The target is a protein annotated as an ATPase from Bacteroidota, and the sequence used here may be a single domain of it.

Target sequence: MKTKAIYLTLIVALMSITSVFGQNKTEKFKVYGNCGMCENRIEKAAKGVDGVTSANWDKETKQIIVEFDKSKTNLDAIHKAIVEVGHDTEKIKAGDNVYNALPGCCQYDRKAD

The binder is an antibody Fv, numbered sequentially along each chain rather than by an antibody scheme.

Starting design: VH: QVQLVQSGAEVKKPGSSVKVSCKASGGSISRFGISWVRQAPGQGLEWMGWIYLIFDETNYAQKFQGRVIITADESSNTAYMELNSLKSEDTAVYYCAKSGPGDDDDDDAGSAGILGIWGQGTMVTVSS VL: DIVLTQTPLSLPVSLGDQASISCRSSQSVVFGNGDIWFHWYLQKPGQSPKLLIYKVSNRASGVPDRFSGSGSGTDFTLKISRVEAEDLGVYFCSQESGDAGITFGAGTKLELK

The site is largely helical. Target V85, V98, A101 and L102 form a hydrophobic patch beside the positively charged R41 and K44. VH F55 covers this patch, while VH E57 and D56 pair with the charges. VL meets the neighbouring surface around target G104, C105 and Q107.

All structures here, and all gains, losses and ties, are computed estimates rather than measurements.

## Trial 1: VH 50 and 110, VL 97

VH W50→Y, VH G110→V and VL S97→W versus the starting design: a large predicted advantage to the start.

VH W50, in CDR-H2, lies against target M37 and P103. VH G110 only brushes target N100 and A101, as VL S97 does target C105. The variant cannot be placed reliably on the target, so any explanation is inference: valine and tryptophan may crowd spaces suited to small residues, while tyrosine offers less surface than the original indole.

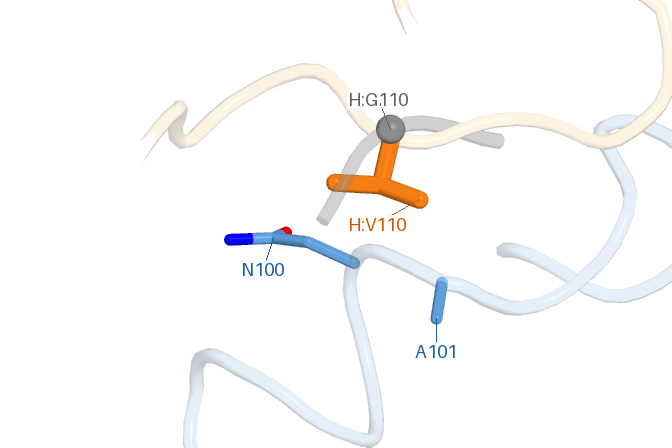
VH G110→V near target N100 and A101, with the variant laid onto the earlier pose, the old side chain gray, the new one orange and target residues blue. Each close-up shows one of several predicted models, with close polar atoms joined by dashes; a bond that most other predictions lack is treated as absent in the text.

## Trial 2: VH 55, VL 97 and 99

After VH F55→N, VL S97→T and VL D99→S, predicted binding is reduced.

VH F55 contacts target R41, V85, V98, A101 and L102, a mostly nonpolar surface that asparagine should cover poorly. VL D99 hydrogen-bonds to the backbone of target G36 and M37, whereas VL S97 is peripheral. Losing the ring is a plausible cause, but the edits come together and the variant's pose is uncertain.

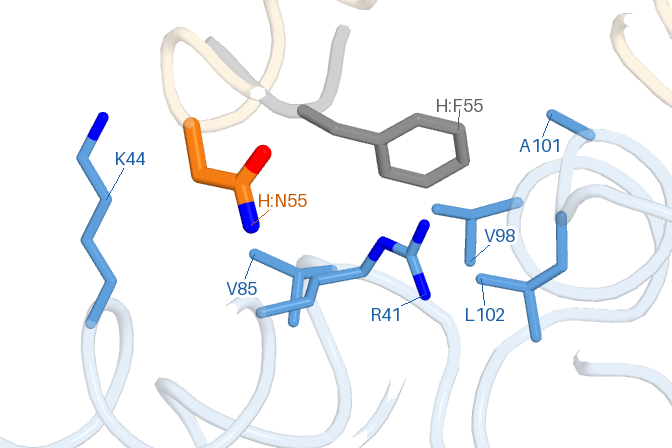
VH F55→N with target R41, K44, V85, V98, A101 and L102.

## Trial 3: VH 109 and 111

Our model estimates that VH A109→I with VH S111→K diminishes binding.

In CDR-H3, VH A109 rests on target A101, but the larger isoleucine merely grazes target N100. VH S111 hydrogen-bonds to the target backbone at N100, L102 and G104, and lysine trades these for a bond to target Q107. VL D99 also loses its bond to target M37. This loop seems to need small residues to lie close to the target's main chain.

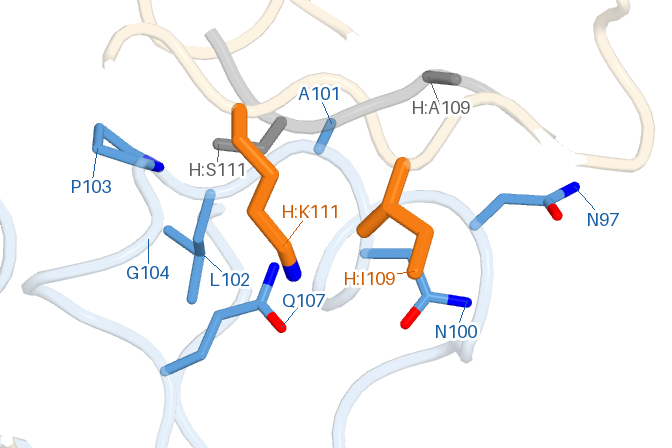
VH S111→K and A109→I beside target N100, A101, L102, G104 and Q107.

## Trial 4: VH 112, VL 32 and 100

The variant with VH A112→S, VL G32→Y and VL A100→G probably binds more strongly, according to the prediction.

VL G32, in CDR-L1, scarcely reaches target D109, while tyrosine packs against target N34. VL G100 comes lightly against target M37, P103 and C105, where alanine had no stable contact, and VH S112 stays marginal, near target P103. VL N33 shifts from target D109 to Q107, and VL W37 and D99 lose bonds to the backbone of target G104 and G36, respectively.

The tyrosine's added surface may outweigh those losses, though its effect is not isolated. All three replacements carry forward into the best design so far.

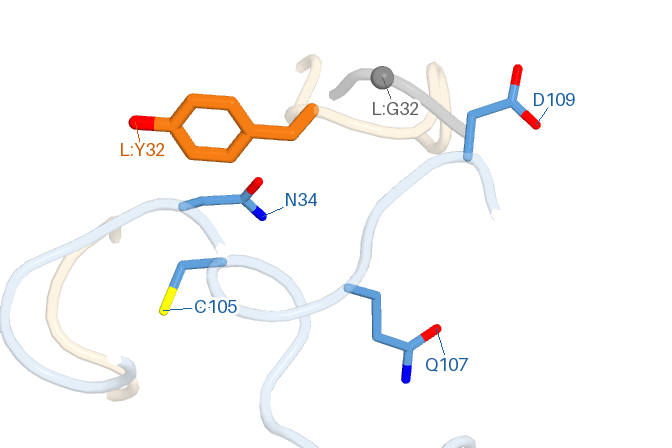
VL G32→Y with target N34, C105, Q107 and D109.

## Trial 5: VH 111, VL 32 and 37

VH S111→G, VL Y32→S and VL W37→F versus the best design so far: the variant is at a predicted disadvantage.

Glycine at VH 111 gives up the bonds to target N100 and G104. Serine at VL 32 no longer reaches target N34. In the VL framework, F37 keeps the tryptophan's contact with target G104 but not Q107, which VL N33 also releases. Each smaller side chain sheds contacts, so each may contribute.

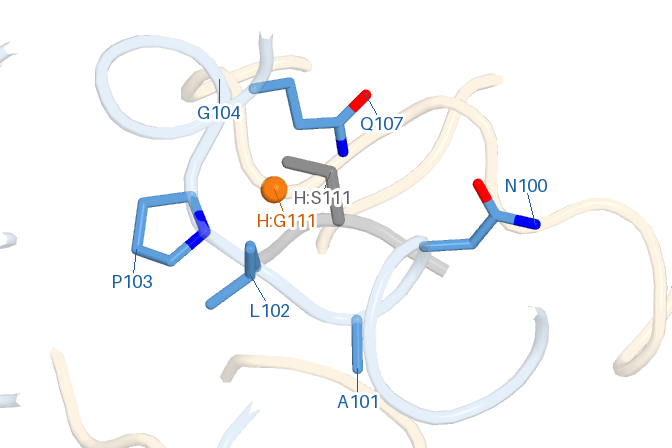
VH S111→G beside target N100 through G104 and Q107.

## Trial 6: VH 34 and 111

Following VH I34→V and VH S111→G, computed binding is about unchanged.

Neither residue at VH 34, in CDR-H1, has a lasting target contact. Glycine at VH 111 again loses the serine's bonds, but here its backbone bonds to that of target L102, which may compensate. The serine hydroxyl thus looks dispensable, pointing toward the VL replacements as the trouble in trial 5. Neither edit is kept.

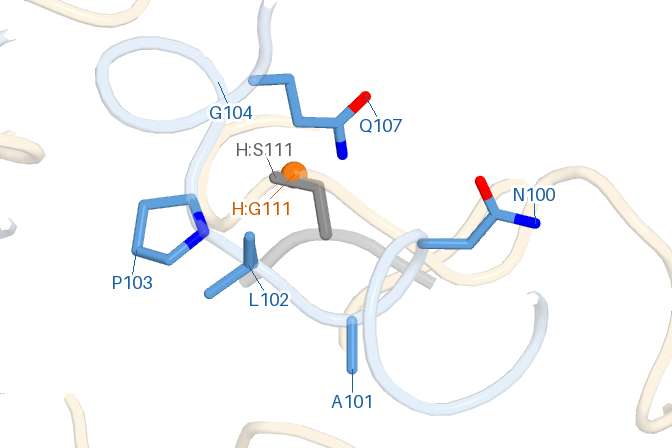
VH S111→G with target N100, L102, G104 and their neighbours.

## Trial 7: VH 56, VL 97

The model estimates that VH D56→L with VL S97→G weakens binding.

VH D56 forms a salt bridge with target K44 and packs against it. Leucine retains only the backbone hydrogen bond, which needs no particular side chain. VL 97 still just skims target C105, while VL N33 loses its packing on target Q107 and Y108. Removing the charge partner is a likely cost, although the VL changes may matter too.

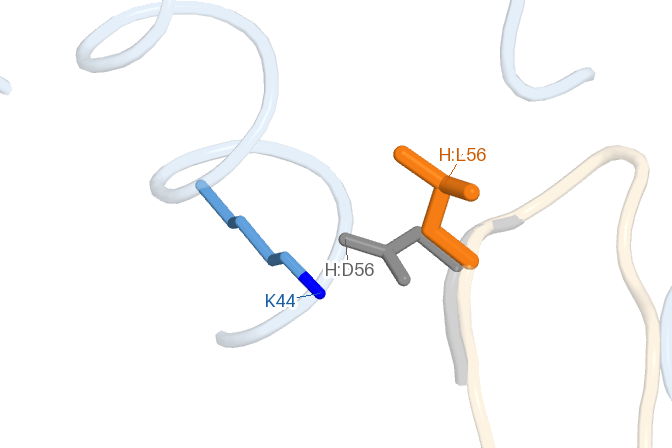
VH D56→L beside target K44.

## Trial 8: VH 110, VL 31

The VH G110→P and VL F31→V variant is expected to bind less strongly.

Proline adds packing against target N100 and A101. However, VL F31 covers target G104 and C105, and the shorter valine makes no stable contact. VL Y32 picks up that surface, while VL N33 loses target Q107. Because glycine leaves its backbone exposed, target G104 may particularly suit the flat ring of VL F31.

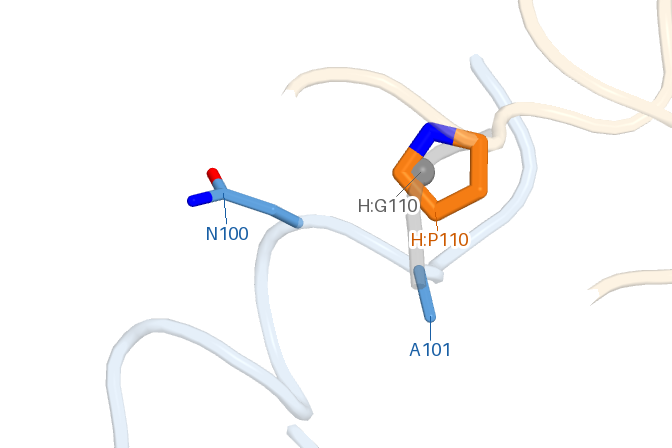
VH G110→P with target N100 and A101.

## Trial 9: VH 111, VL 37 and 97

VH S111→G, VL W37→Y and VL S97→D versus the best design so far: roughly a tie in predicted binding.

VH G111 again bonds to the backbone of target L102. VL Y37 holds target G104 but not Q107, and VL D97, like serine, lightly touches target C105. A smaller aromatic at VL 37 therefore seems tolerable, unless the aspartate masks a cost. The variant is set aside.

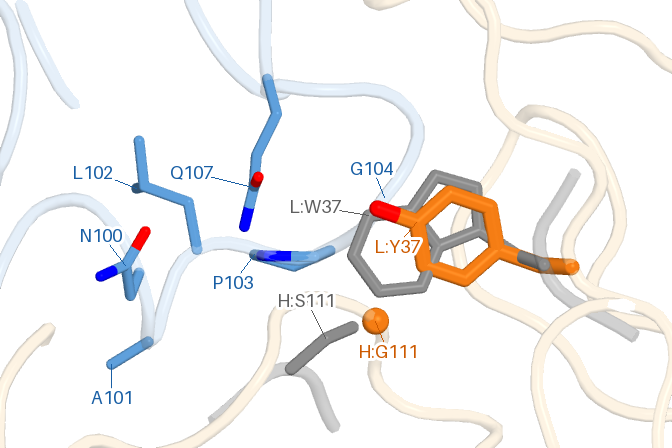
VH S111→G and VL W37→Y with target N100 through G104 and Q107.

## Trial 10: VH 52, VL 31

After VH Y52→N and VL F31→L, modelled binding is greatly reduced.

VH Y52 sits against target A101 and bonds to its backbone, whereas asparagine hardly reaches it. Leucine at VL 31, like valine, leaves target G104 and C105, suggesting that hydrophobicity alone is insufficient there.

The effects spread: VH D56 loses its salt bridge, VH I54 leaves target V98, and VL N33 moves from target Q107 to D109. New bonds from VH S112 and VL W37 to the target backbone apparently cannot compensate.

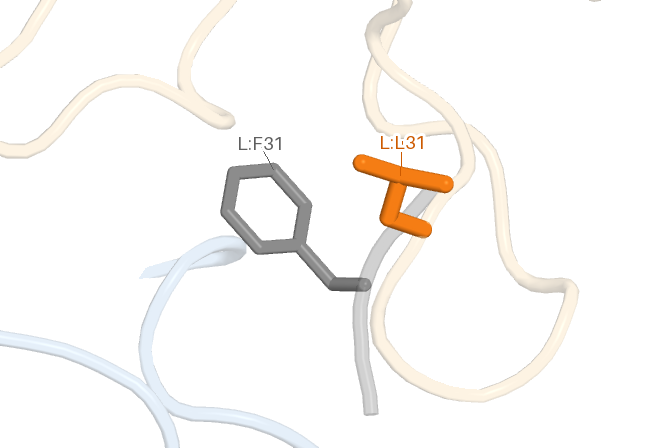
VL F31→L, with the old binder laid onto the new pose and no target residue close enough to draw.

## Trial 11: VH 50, 111 and 112

Our model estimates that VH W50→F, S111→F and S112→V together diminish binding.

VH 50 switches from target P103 to M37, while VH V112 and Y52 now pack on P103. VH F111 loses the serine's backbone bonds and only grazes target Q107. VH I54 moves from target V98 to A101, and VL E96 loses its bond to target G104. As with lysine, bulk at VH 111 may keep the main chains apart.

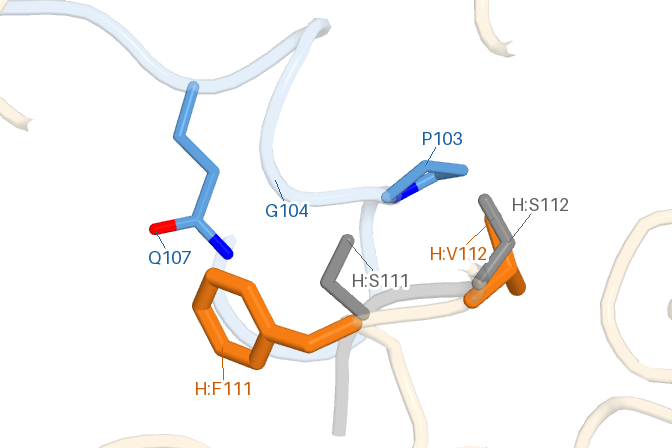
VH S111→F and S112→V near target P103, G104 and Q107, with the old binder laid onto the new pose.

## Trial 12: VH 55, VL 31 and 33

The variant carrying VH F55→L, VL F31→D and VL N33→Y is predicted to bind far less strongly.

It removes the rings covering the hydrophobic patch and target G104 and C105, and enlarges the residue against target Q107 and Y108. No dependable pose emerges, so its contacts are unknown. Leucine may underfill the patch, and aspartate would be costly to bury where phenylalanine sat.

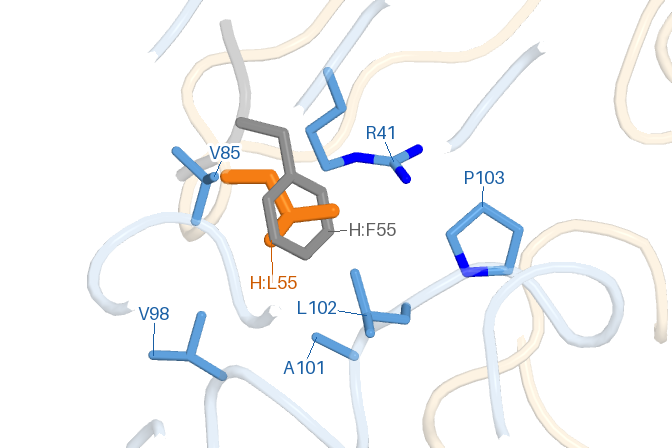
VH F55→L with target R41, V85, V98, A101, L102 and P103.

## Trial 13: VL 31 and 33

VL F31→V and VL N33→T versus the best design so far: the predicted advantage goes to the existing design.

Valine again fails to hold target G104 and C105, and threonine keeps target Y108 but loses Q107. Every variant lacking VL F31 has fared worse, which argues for the ring, although it is never replaced alone.

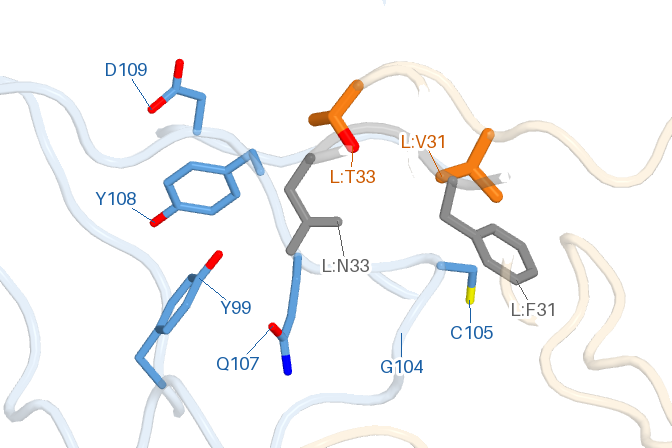
VL N33→T and F31→V with target G104, C105, Q107, Y108 and D109.

## Trial 14: VH 32, VL 97

With VH F32→L and VL S97→D, predicted binding improves, and both replacements are kept.

VH 32, in CDR-H1, has no stable target contact before or after, and VL D97, in CDR-L3, loses the serine's faint touch on target C105. The contacts do not explain the gain. Loop shape or longer-range electrostatics could contribute, but neither replacement can be credited alone.

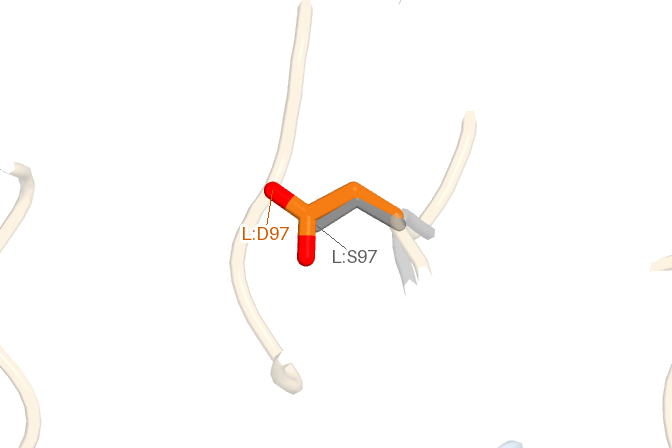
VL S97→D, with no target residue near enough to be drawn.

## What the predictions favor

The best design overall comes from trial 14 and carries VH F32→L and A112→S with VL G32→Y, S97→D and A100→G. Its predicted binding is far better than the start's, and its interface is modelled with moderate confidence.

Final design: VH: QVQLVQSGAEVKKPGSSVKVSCKASGGSISRLGISWVRQAPGQGLEWMGWIYLIFDETNYAQKFQGRVIITADESSNTAYMELNSLKSEDTAVYYCAKSGPGDDDDDDAGSSGILGIWGQGTMVTVSS VL: DIVLTQTPLSLPVSLGDQASISCRSSQSVVFYNGDIWFHWYLQKPGQSPKLLIYKVSNRASGVPDRFSGSGSGTDFTLKISRVEAEDLGVYFCSQEDGDGGITFGAGTKLELK

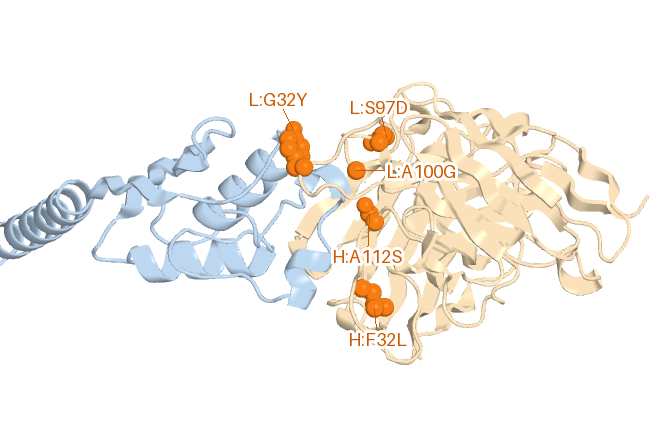
The final complex, with the target pale blue, the binder pale orange and side chains that differ from the start as orange spheres.

Since every trial combines replacements, preferences at single positions remain inferences. The predictions favor aromatic rings at VH 55, over the hydrophobic patch, and VL 31, over target G104 and C105. Around them, VH W50 and I54 meet target M37 and V98, VL Y32 reaches target N34, and VL N33 and W37 share target Q107. Acidic residues at VH 56 and 57 match target K44 and R41, while VL E96 bonds to the backbone of target G104. VH 111 does best small, as serine or glycine, so that it can pair with the target's main chain.

The predictions disfavor bulk at VH 111, losing the charge at VH 56, and exchanging the rings at VH 52, VH 55 or VL 31 for aliphatic or small polar side chains.